Scientist: The target is an Spx/MgsR family RNA polymerase-binding regulatory protein from Helicobacter, possibly a single domain of it, and the binder is a nanobody.

Target sequence: MIKIYGIKNCNSMKKAFVFLDNLGIKYEFVDFKKCVISKEFVEKIINLRSIESVVNTKGTTFRKLKDFGLFGDLSGVNAEIIASNPALIKRPLIVKFSKDCNLDSIESVFIGLNEMEKLKA

Starting nanobody: QVQLVESGGGLVQAGGSLRLSCAVSGRTLNILTMGWFRQAPGKEREFVATILWSSGTALYADSVKGRFTISRDTAKNMVFLQMNSLKIEDTALYYCAVDGYDLDDDSSDSDPTIYWGQGTQVTVSS

Predicted complex (target, then binder):
């Protein structure tokens, strides 16, 4: 099972949907606008990758939340802040599950459009 | 339109306490974070306290740690600021702010937006 996380009407997400559809890959879209993601899920993704891979430090969300007092720089960003503000996550976030969509079944994590070519394998 | 209504400001002697309240209404929001900011005359608006909506975890400016407490009521979409041991330098216009997704706006699936209240005045006298 593949889940793709992000915002539906985002340019990167639109490209990601087209890419997955062209490959015939079945997926479930998880909309950050409507769905809650857990701190534990974010912790798992960070452990499999890194905080630097997960967090978009170049976007307006990072600056906005810094000004909102959530952190001073990336070192102050943790899983709880990210789970509460998932727009901090680089889009698309793509998670492949081996069976059920629980934390123990995460096989692989792909972050951003540049990593989507890895899904062909 | 999203509305934030602050209340609870006023005049208080140094060492005293005040409790600010803020309610979000007008639109259905998926609230991510709420916070309090303040602006003293001749100064820029500064961060006071913020609360992560889902967890209730609070973050504070160094100048208010140990004196101010932010809390929330998720059922009523309200945030509160308990201000104890008030100092003259706490005198400011206090703003409530919310960061969230407007769920009533199906035409926009963009990133969340910050909405600001009008502010409530807190004046600390000697």
């Amino acid at each position: 099972m593949i889940k793709i996380y992000g915002i539906k009407n985002c340019n990167s997400m639109k490209k990601a949907f087209v890419f997955l559809d062209n490959l015939g890959i079945k997926y479930e879209f998880v909309d950050f606008k409507k769905c809650v993601i857990s701190k534990e899920f974010v912790e798992k993704i960070i452990n499999l990758r890194s905080i630097e891979s997960v967090v978009n430090t170049k976007g307006t969300t990072f600056r906005k939340l810094k000004d909102f007092g959530l952190f001073g720089d990336l070192s102050g960003v943790n899983a709880e802040i990210i789970a509460s503000n998932p727009a901090l996550i680089k889009r698309p976030l793509i998670v492949k599950f081996s069976k059920d969509c629980n934390l123990d079944s995460i096989e692989s994590v792909f972050i951003g459009l540049n990593e989507m070519e890895k899904l062909k394998a | 339109q999203v509305q934030l209504v602050e209340s609870g400001g006023g005049l208080v002697q140094a060492g005293g306490s005040l409790r600010l309240s803020c309610a979000v209404s007008g639109r259905t929001l998926n609230i991510l974070t709420m916070g309090w900011f303040r602006q003293a005359p001749g100064k820029e608006r500064e961060f006071v306290a913020t609360i992560l909506w889902s967890s209730g975890t609070a973050l504070y400016a160094d100048s208010v740690k140990g004196r101010f407490t932010i809390s929330r009521d998720t059922a009523k979409n309200m945030v509160f600021l308990q201000m104890n041991s008030l100092k003259i330098e706490d005198t400011a216009l206090y703003y409530c702010a919310v960061d969230g997704y407007d769920l009533d706006d199906d035409s926009s699936d963009s990133d969340p937006t910050i909405y600001w209240g009008q502010g409530t005045q807190v004046t600390v006298s000697s």

Where do they meet?

Colleague: The nanobody covers a hydrophobic patch around target F68 and L70, flanked by charged K33, K64 and E80. Numbering runs sequentially along each chain, not by an antibody scheme. All structures and outcomes here are computed, with nothing measured.

Scientist: What comes of the first step, N30T in the binder's CDR1 loop with L59I in CDR2?

Colleague: The pair is predicted to be harmless, but the starting design stays the current lead. Binder residue 30 loses its hydrogen bond to the target's K33 backbone, while I59 preserves leucine's hydrophobic contact with target L70.

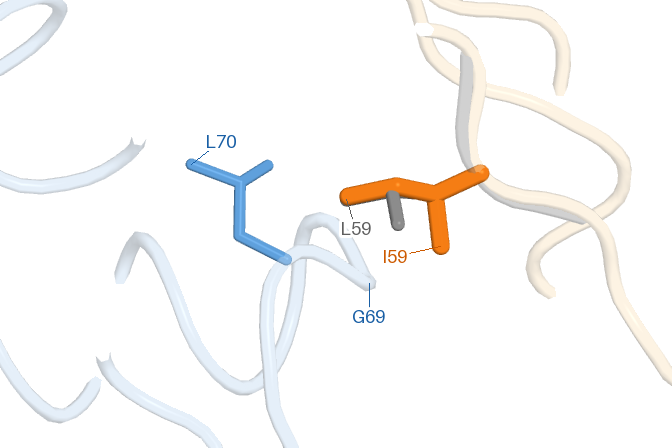
L59I beside target G69 and L70, with the old side chain gray, the new one orange and target residues blue. In every panel, a dashed line is a polar contact in that particular model; the text counts only contacts that most of the models share.

Scientist: And L32I in CDR1?

Colleague: It is expected to hurt badly. Leucine only grazes target S84 and N85, whereas isoleucine rests against N85. Branching nearer the backbone may strain the loop, but the contacts don't explain so large a drop.

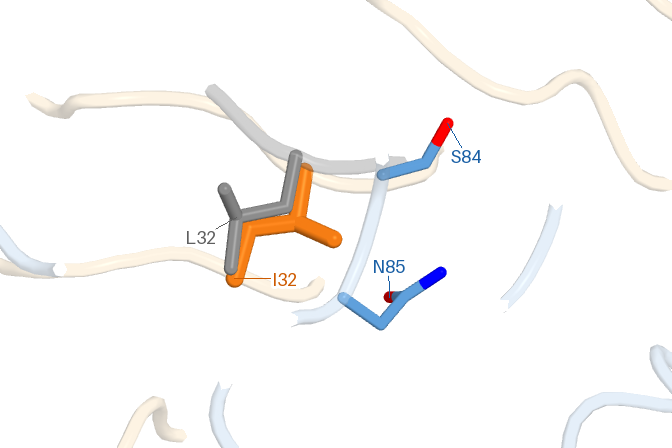
L32I beside target S84 and N85.

Scientist: What about S55K in CDR2?

Colleague: That is predicted to weaken binding. Serine's hydrogen bond to target E80 disappears, as does the bond from binder S54 to target S84. Despite its complementary charge, lysine hardly engages E80, perhaps being too long.

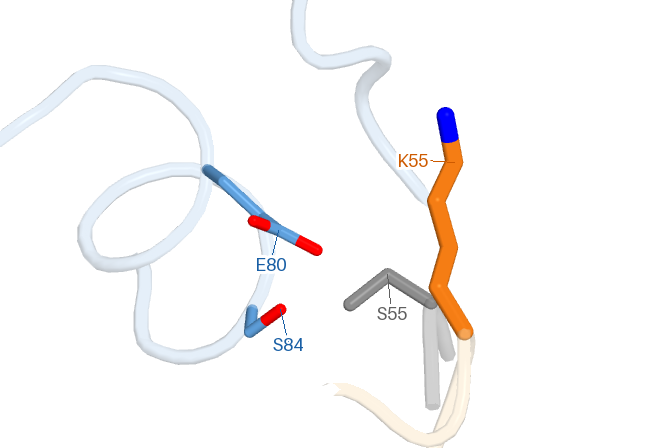
S55K beside target E80 and S84.

Scientist: How do T50A and S54M, both in CDR2, fare?

Colleague: They are neutral in silico and aren't kept. Alanine largely withdraws from target L70, and methionine gives up the hydrogen bond to target S84, suggesting neither contact is essential.

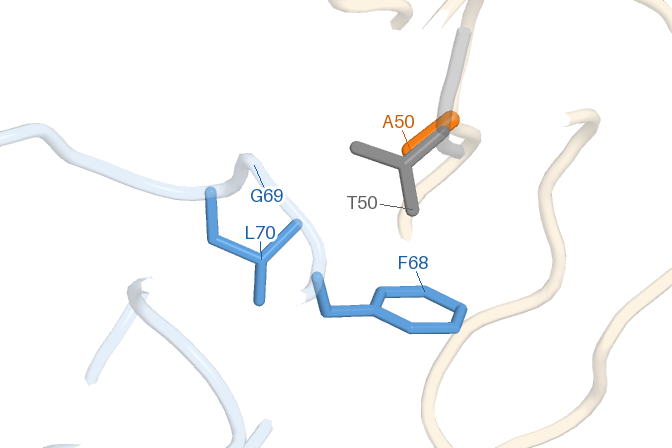
T50A beside target F68, G69 and L70.

Scientist: What does N30R do in CDR1?

Colleague: It is predicted to strengthen binding and gives a new lead. Asparagine hydrogen-bonds to the target backbone at K33 alone; arginine reaches F32, K33 and C35. Its length and multiple donors probably suit this loop's carbonyls.

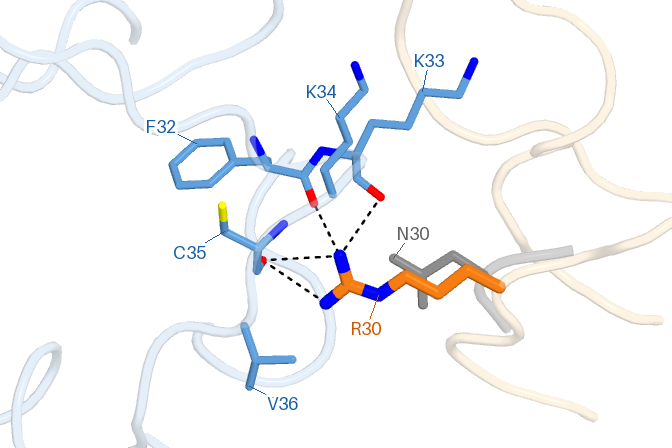
N30R beside target F32 through V36.

Scientist: Building on that, how about T33N in CDR1 with D99V in CDR3?

Colleague: This step outperforms the current lead in silico, so both mutations carry forward. Asparagine retains threonine's contact with target F68 and hydrogen bond to N85, and adds L70. Valine trades a salt bridge with target K64 for hydrophobic contact with L65 and F68. Better coverage of the patch may explain the gain, though neither mutation can be credited alone.

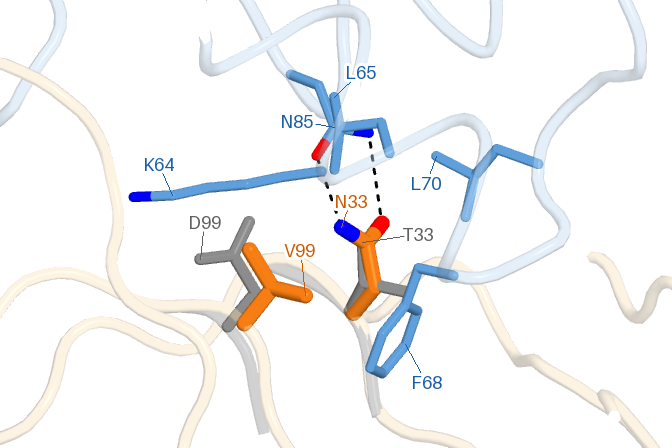
T33N and D99V beside target K64, L65, F68, L70 and N85.

Scientist: And V99Y with I114Y, both in CDR3?

Colleague: Together they are predicted to be harmful. Y99 keeps target L65 but loses F68. Y114 retains target K64 and F68 and adds a backbone hydrogen bond, yet binder D111 loses its bonds to target T60 and T61. The larger rings may displace the loop.

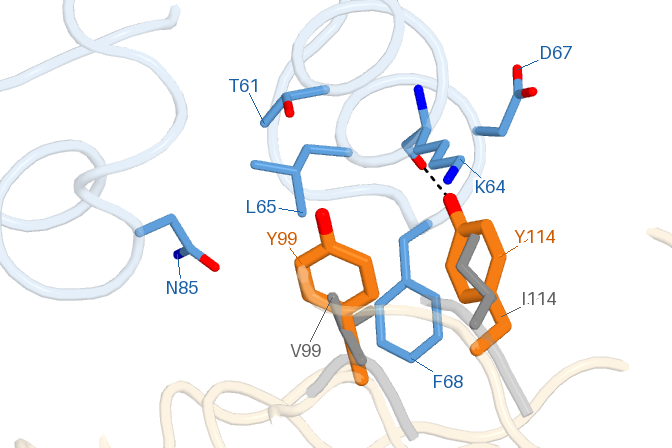
V99Y and I114Y beside target T61, K64, L65 and F68.

Scientist: What happens with N33D in CDR1?

Colleague: Little change is expected, and the lead stands. Similar in shape to asparagine, aspartate preserves the contacts with target F68 and L70 and the hydrogen bond to N85.

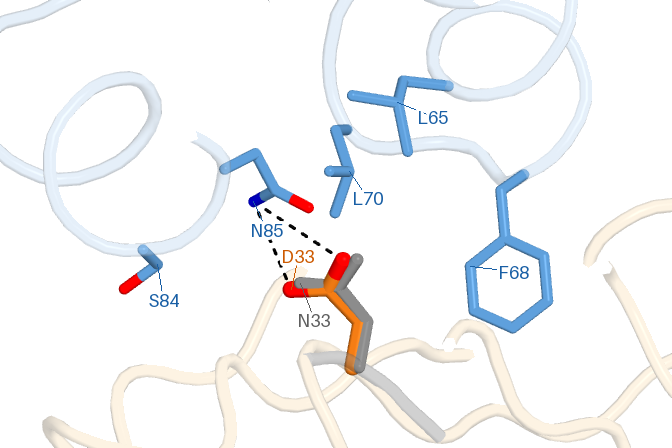
N33D beside target F68, L70 and N85.

Scientist: And N33K together with D106K in CDR3?

Colleague: That is predicted to weaken binding sharply, and no reliable pose emerges. In the lead, binder D106 only brushes target N9, while N33 sits against target F68, L70 and N85. A long, charged side chain there is the likelier problem, though it isn't isolated.

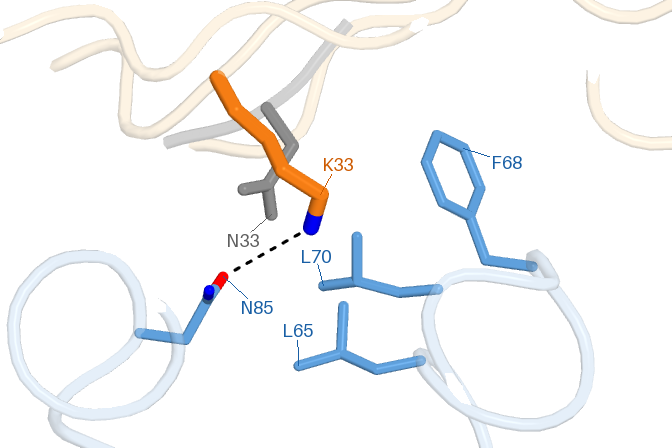
N33K beside target L65, F68, L70 and N85.

Scientist: What if N33K comes with V99I instead?

Colleague: This also underperforms badly in silico, leaving the placement uncertain. Isoleucine might crowd valine's spot against target L65 and F68, but the shared mutation suggests that lysine fits poorly beside this hydrophobic patch.

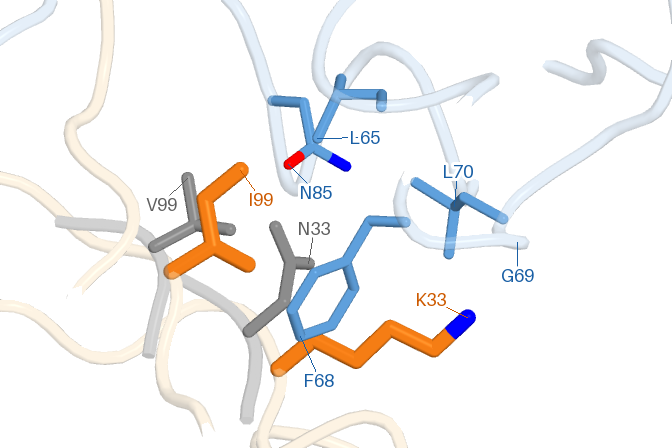
N33K and V99I beside target L65, F68, L70 and N85.

Scientist: How does Y101T in CDR3 compare?

Colleague: It is predicted to be harmless, and isn't adopted. Threonine still touches target K33, so the tyrosine ring apparently adds little in this lead.

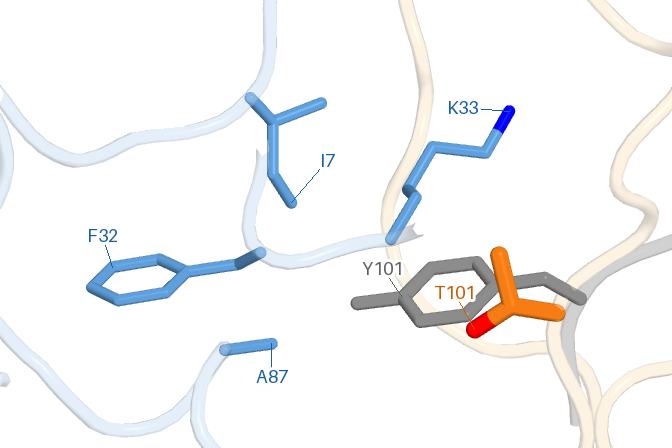
Y101T beside target I7, F32, K33 and A87.

Scientist: What about D109E and I114D in the same loop?

Colleague: They are expected to neither help nor hurt, so the lead holds. Residue 109 goes from grazing target K33 to a backbone hydrogen bond with it. D114 gains a salt bridge with target K64 but loses F68, and binder V99 leaves target L65. Polar gains may offset hydrophobic losses.

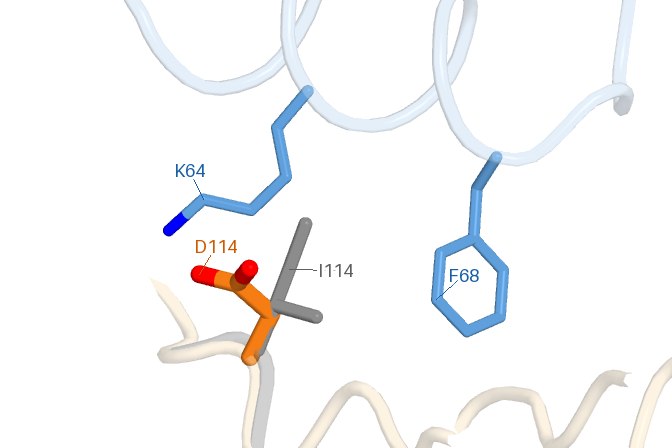
I114D beside target K64 and F68.

Scientist: And L59H in CDR2 with D111L in CDR3?

Colleague: The step is about even in silico and isn't kept. Histidine mostly loses leucine's contact with target L70, while L111 exchanges hydrogen bonds to target T60 and T61 for contact with I7. New CDR3 contacts with target K33 may compensate.

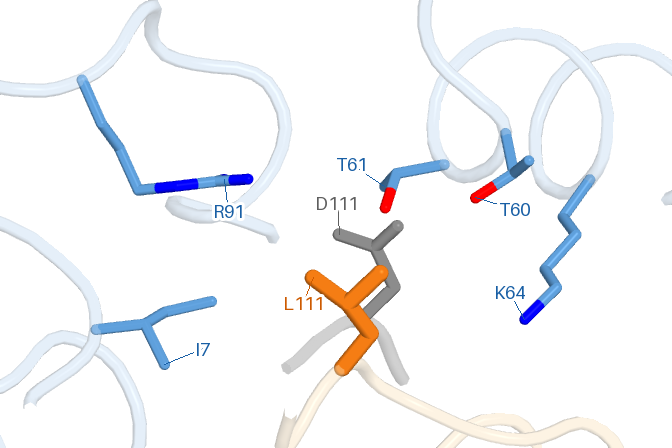
D111L beside target I7, T60 and T61.

Scientist: What do R30D in CDR1 and L52E in CDR2 do?

Colleague: They are predicted to be very harmful, with no dependable pose. Aspartate cannot donate arginine's hydrogen bonds to the target backbone. Glutamate puts a charge where leucine nestles among target L70, I81, S84 and the acidic E80. Either could be responsible.

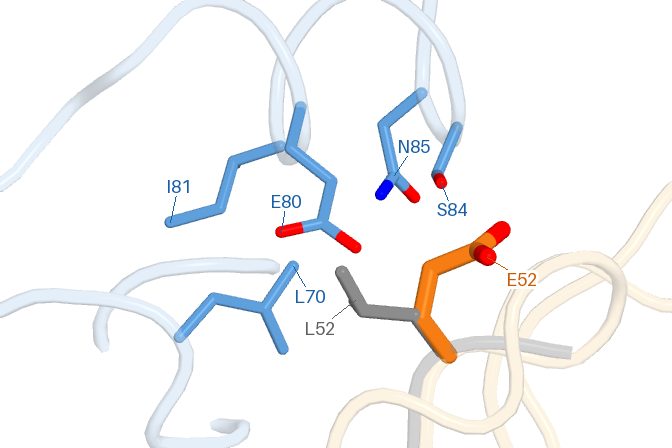
L52E, overlaid on the earlier design's pose, beside target L70, E80, I81 and S84.

Scientist: How about S55T in CDR2 with Y101W in CDR3?

Colleague: The pair is expected to help and joins the lead. Threonine keeps serine's hydrogen bond to target E80 and also leans against it. Where tyrosine meets only target K33, tryptophan spans I7, F32, K33, P86 and A87. Its broad ring plausibly fills this surface better, but the two contributions aren't separated.

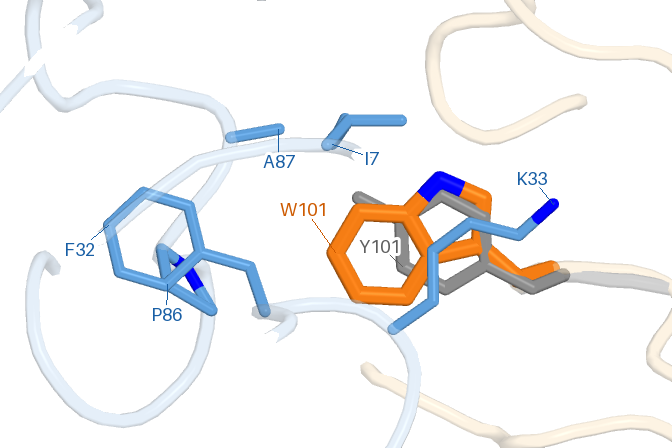
Y101W beside target I7, F32, K33, P86 and A87.

Scientist: From there, what about N33D with S110Y in CDR3?

Colleague: No real change is predicted, and neither is retained. Aspartate again preserves asparagine's contacts. Tyrosine lies against target I7 and C10, where serine only skims I7, without evident benefit.

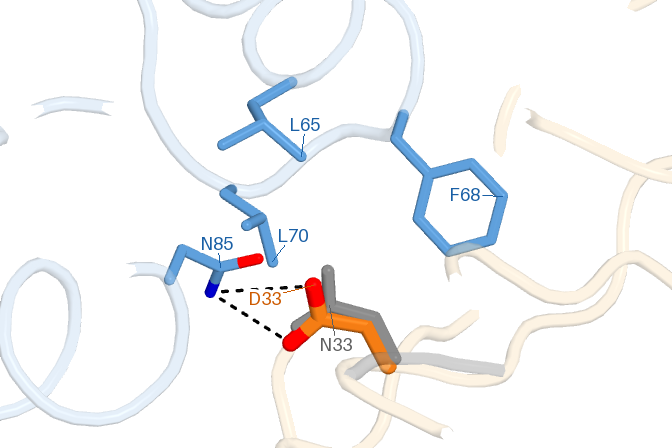
N33D beside target L65, F68, L70 and N85.

Scientist: And N33Y with A97I in CDR3?

Colleague: They are expected to hurt greatly. Y33 touches target L65, F68 and N85 but loses L70 and the N85 hydrogen bond. I97 meets target F68, as alanine does. Binder F47, T50 and L52 lose contacts too, suggesting that the added bulk pushes the surfaces apart.

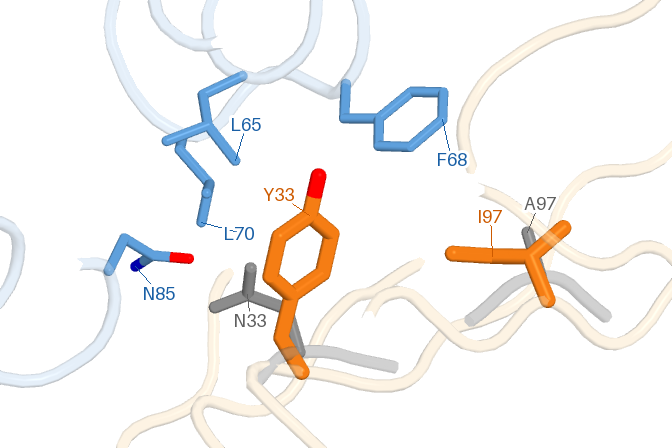
N33Y and A97I beside target L65, F68, L70 and N85.

Scientist: Which design comes out best overall?

Colleague: The one carrying N30R, T33N, S55T, D99V and Y101W. It far outperforms the start in silico, with a confidently predicted interface.

Its sequence: QVQLVESGGGLVQAGGSLRLSCAVSGRTLRILNMGWFRQAPGKEREFVATILWSTGTALYADSVKGRFTISRDTAKNMVFLQMNSLKIEDTALYYCAVVGWDLDDDSSDSDPTIYWGQGTQVTVSS

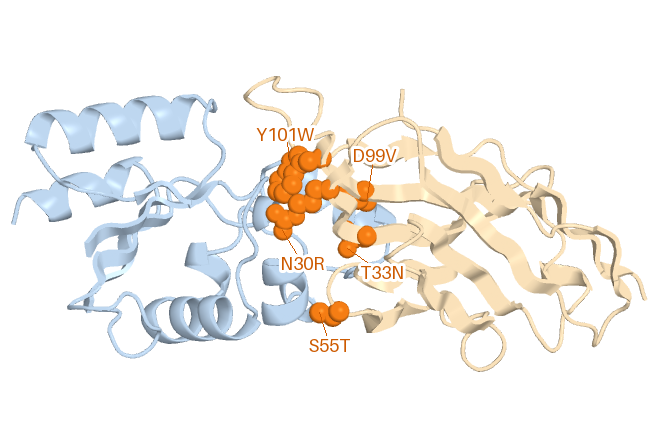
The final complex, with the target pale blue, the binder pale orange and side chains that differ from the start as orange spheres.

Scientist: So what does this target want from a binder?

Colleague: The predictions favor snug, mostly hydrophobic cover for target L65, F68 and L70, supplied by binder L52, A97, V99 and I114 with framework F37 and F47. Alongside, binder position 33 suits a compact polar residue, asparagine or aspartate, that bonds to target N85.

Around that core, they favor arginine at 30 for the target's loop backbone, and threonine at 55 for target E80 together with tryptophan at 101 for the surface around target I7 and P86. Binder positions 50, 54, 59 and 109 to 111 appear more tolerant.

They argue against isoleucine at 32 and lysine at 55. From paired mutations, and so less certainly, they also disfavor lysine at 33, acidic residues at 30 and 52, added bulk at 33 and 97, and tyrosines at 99 and 114.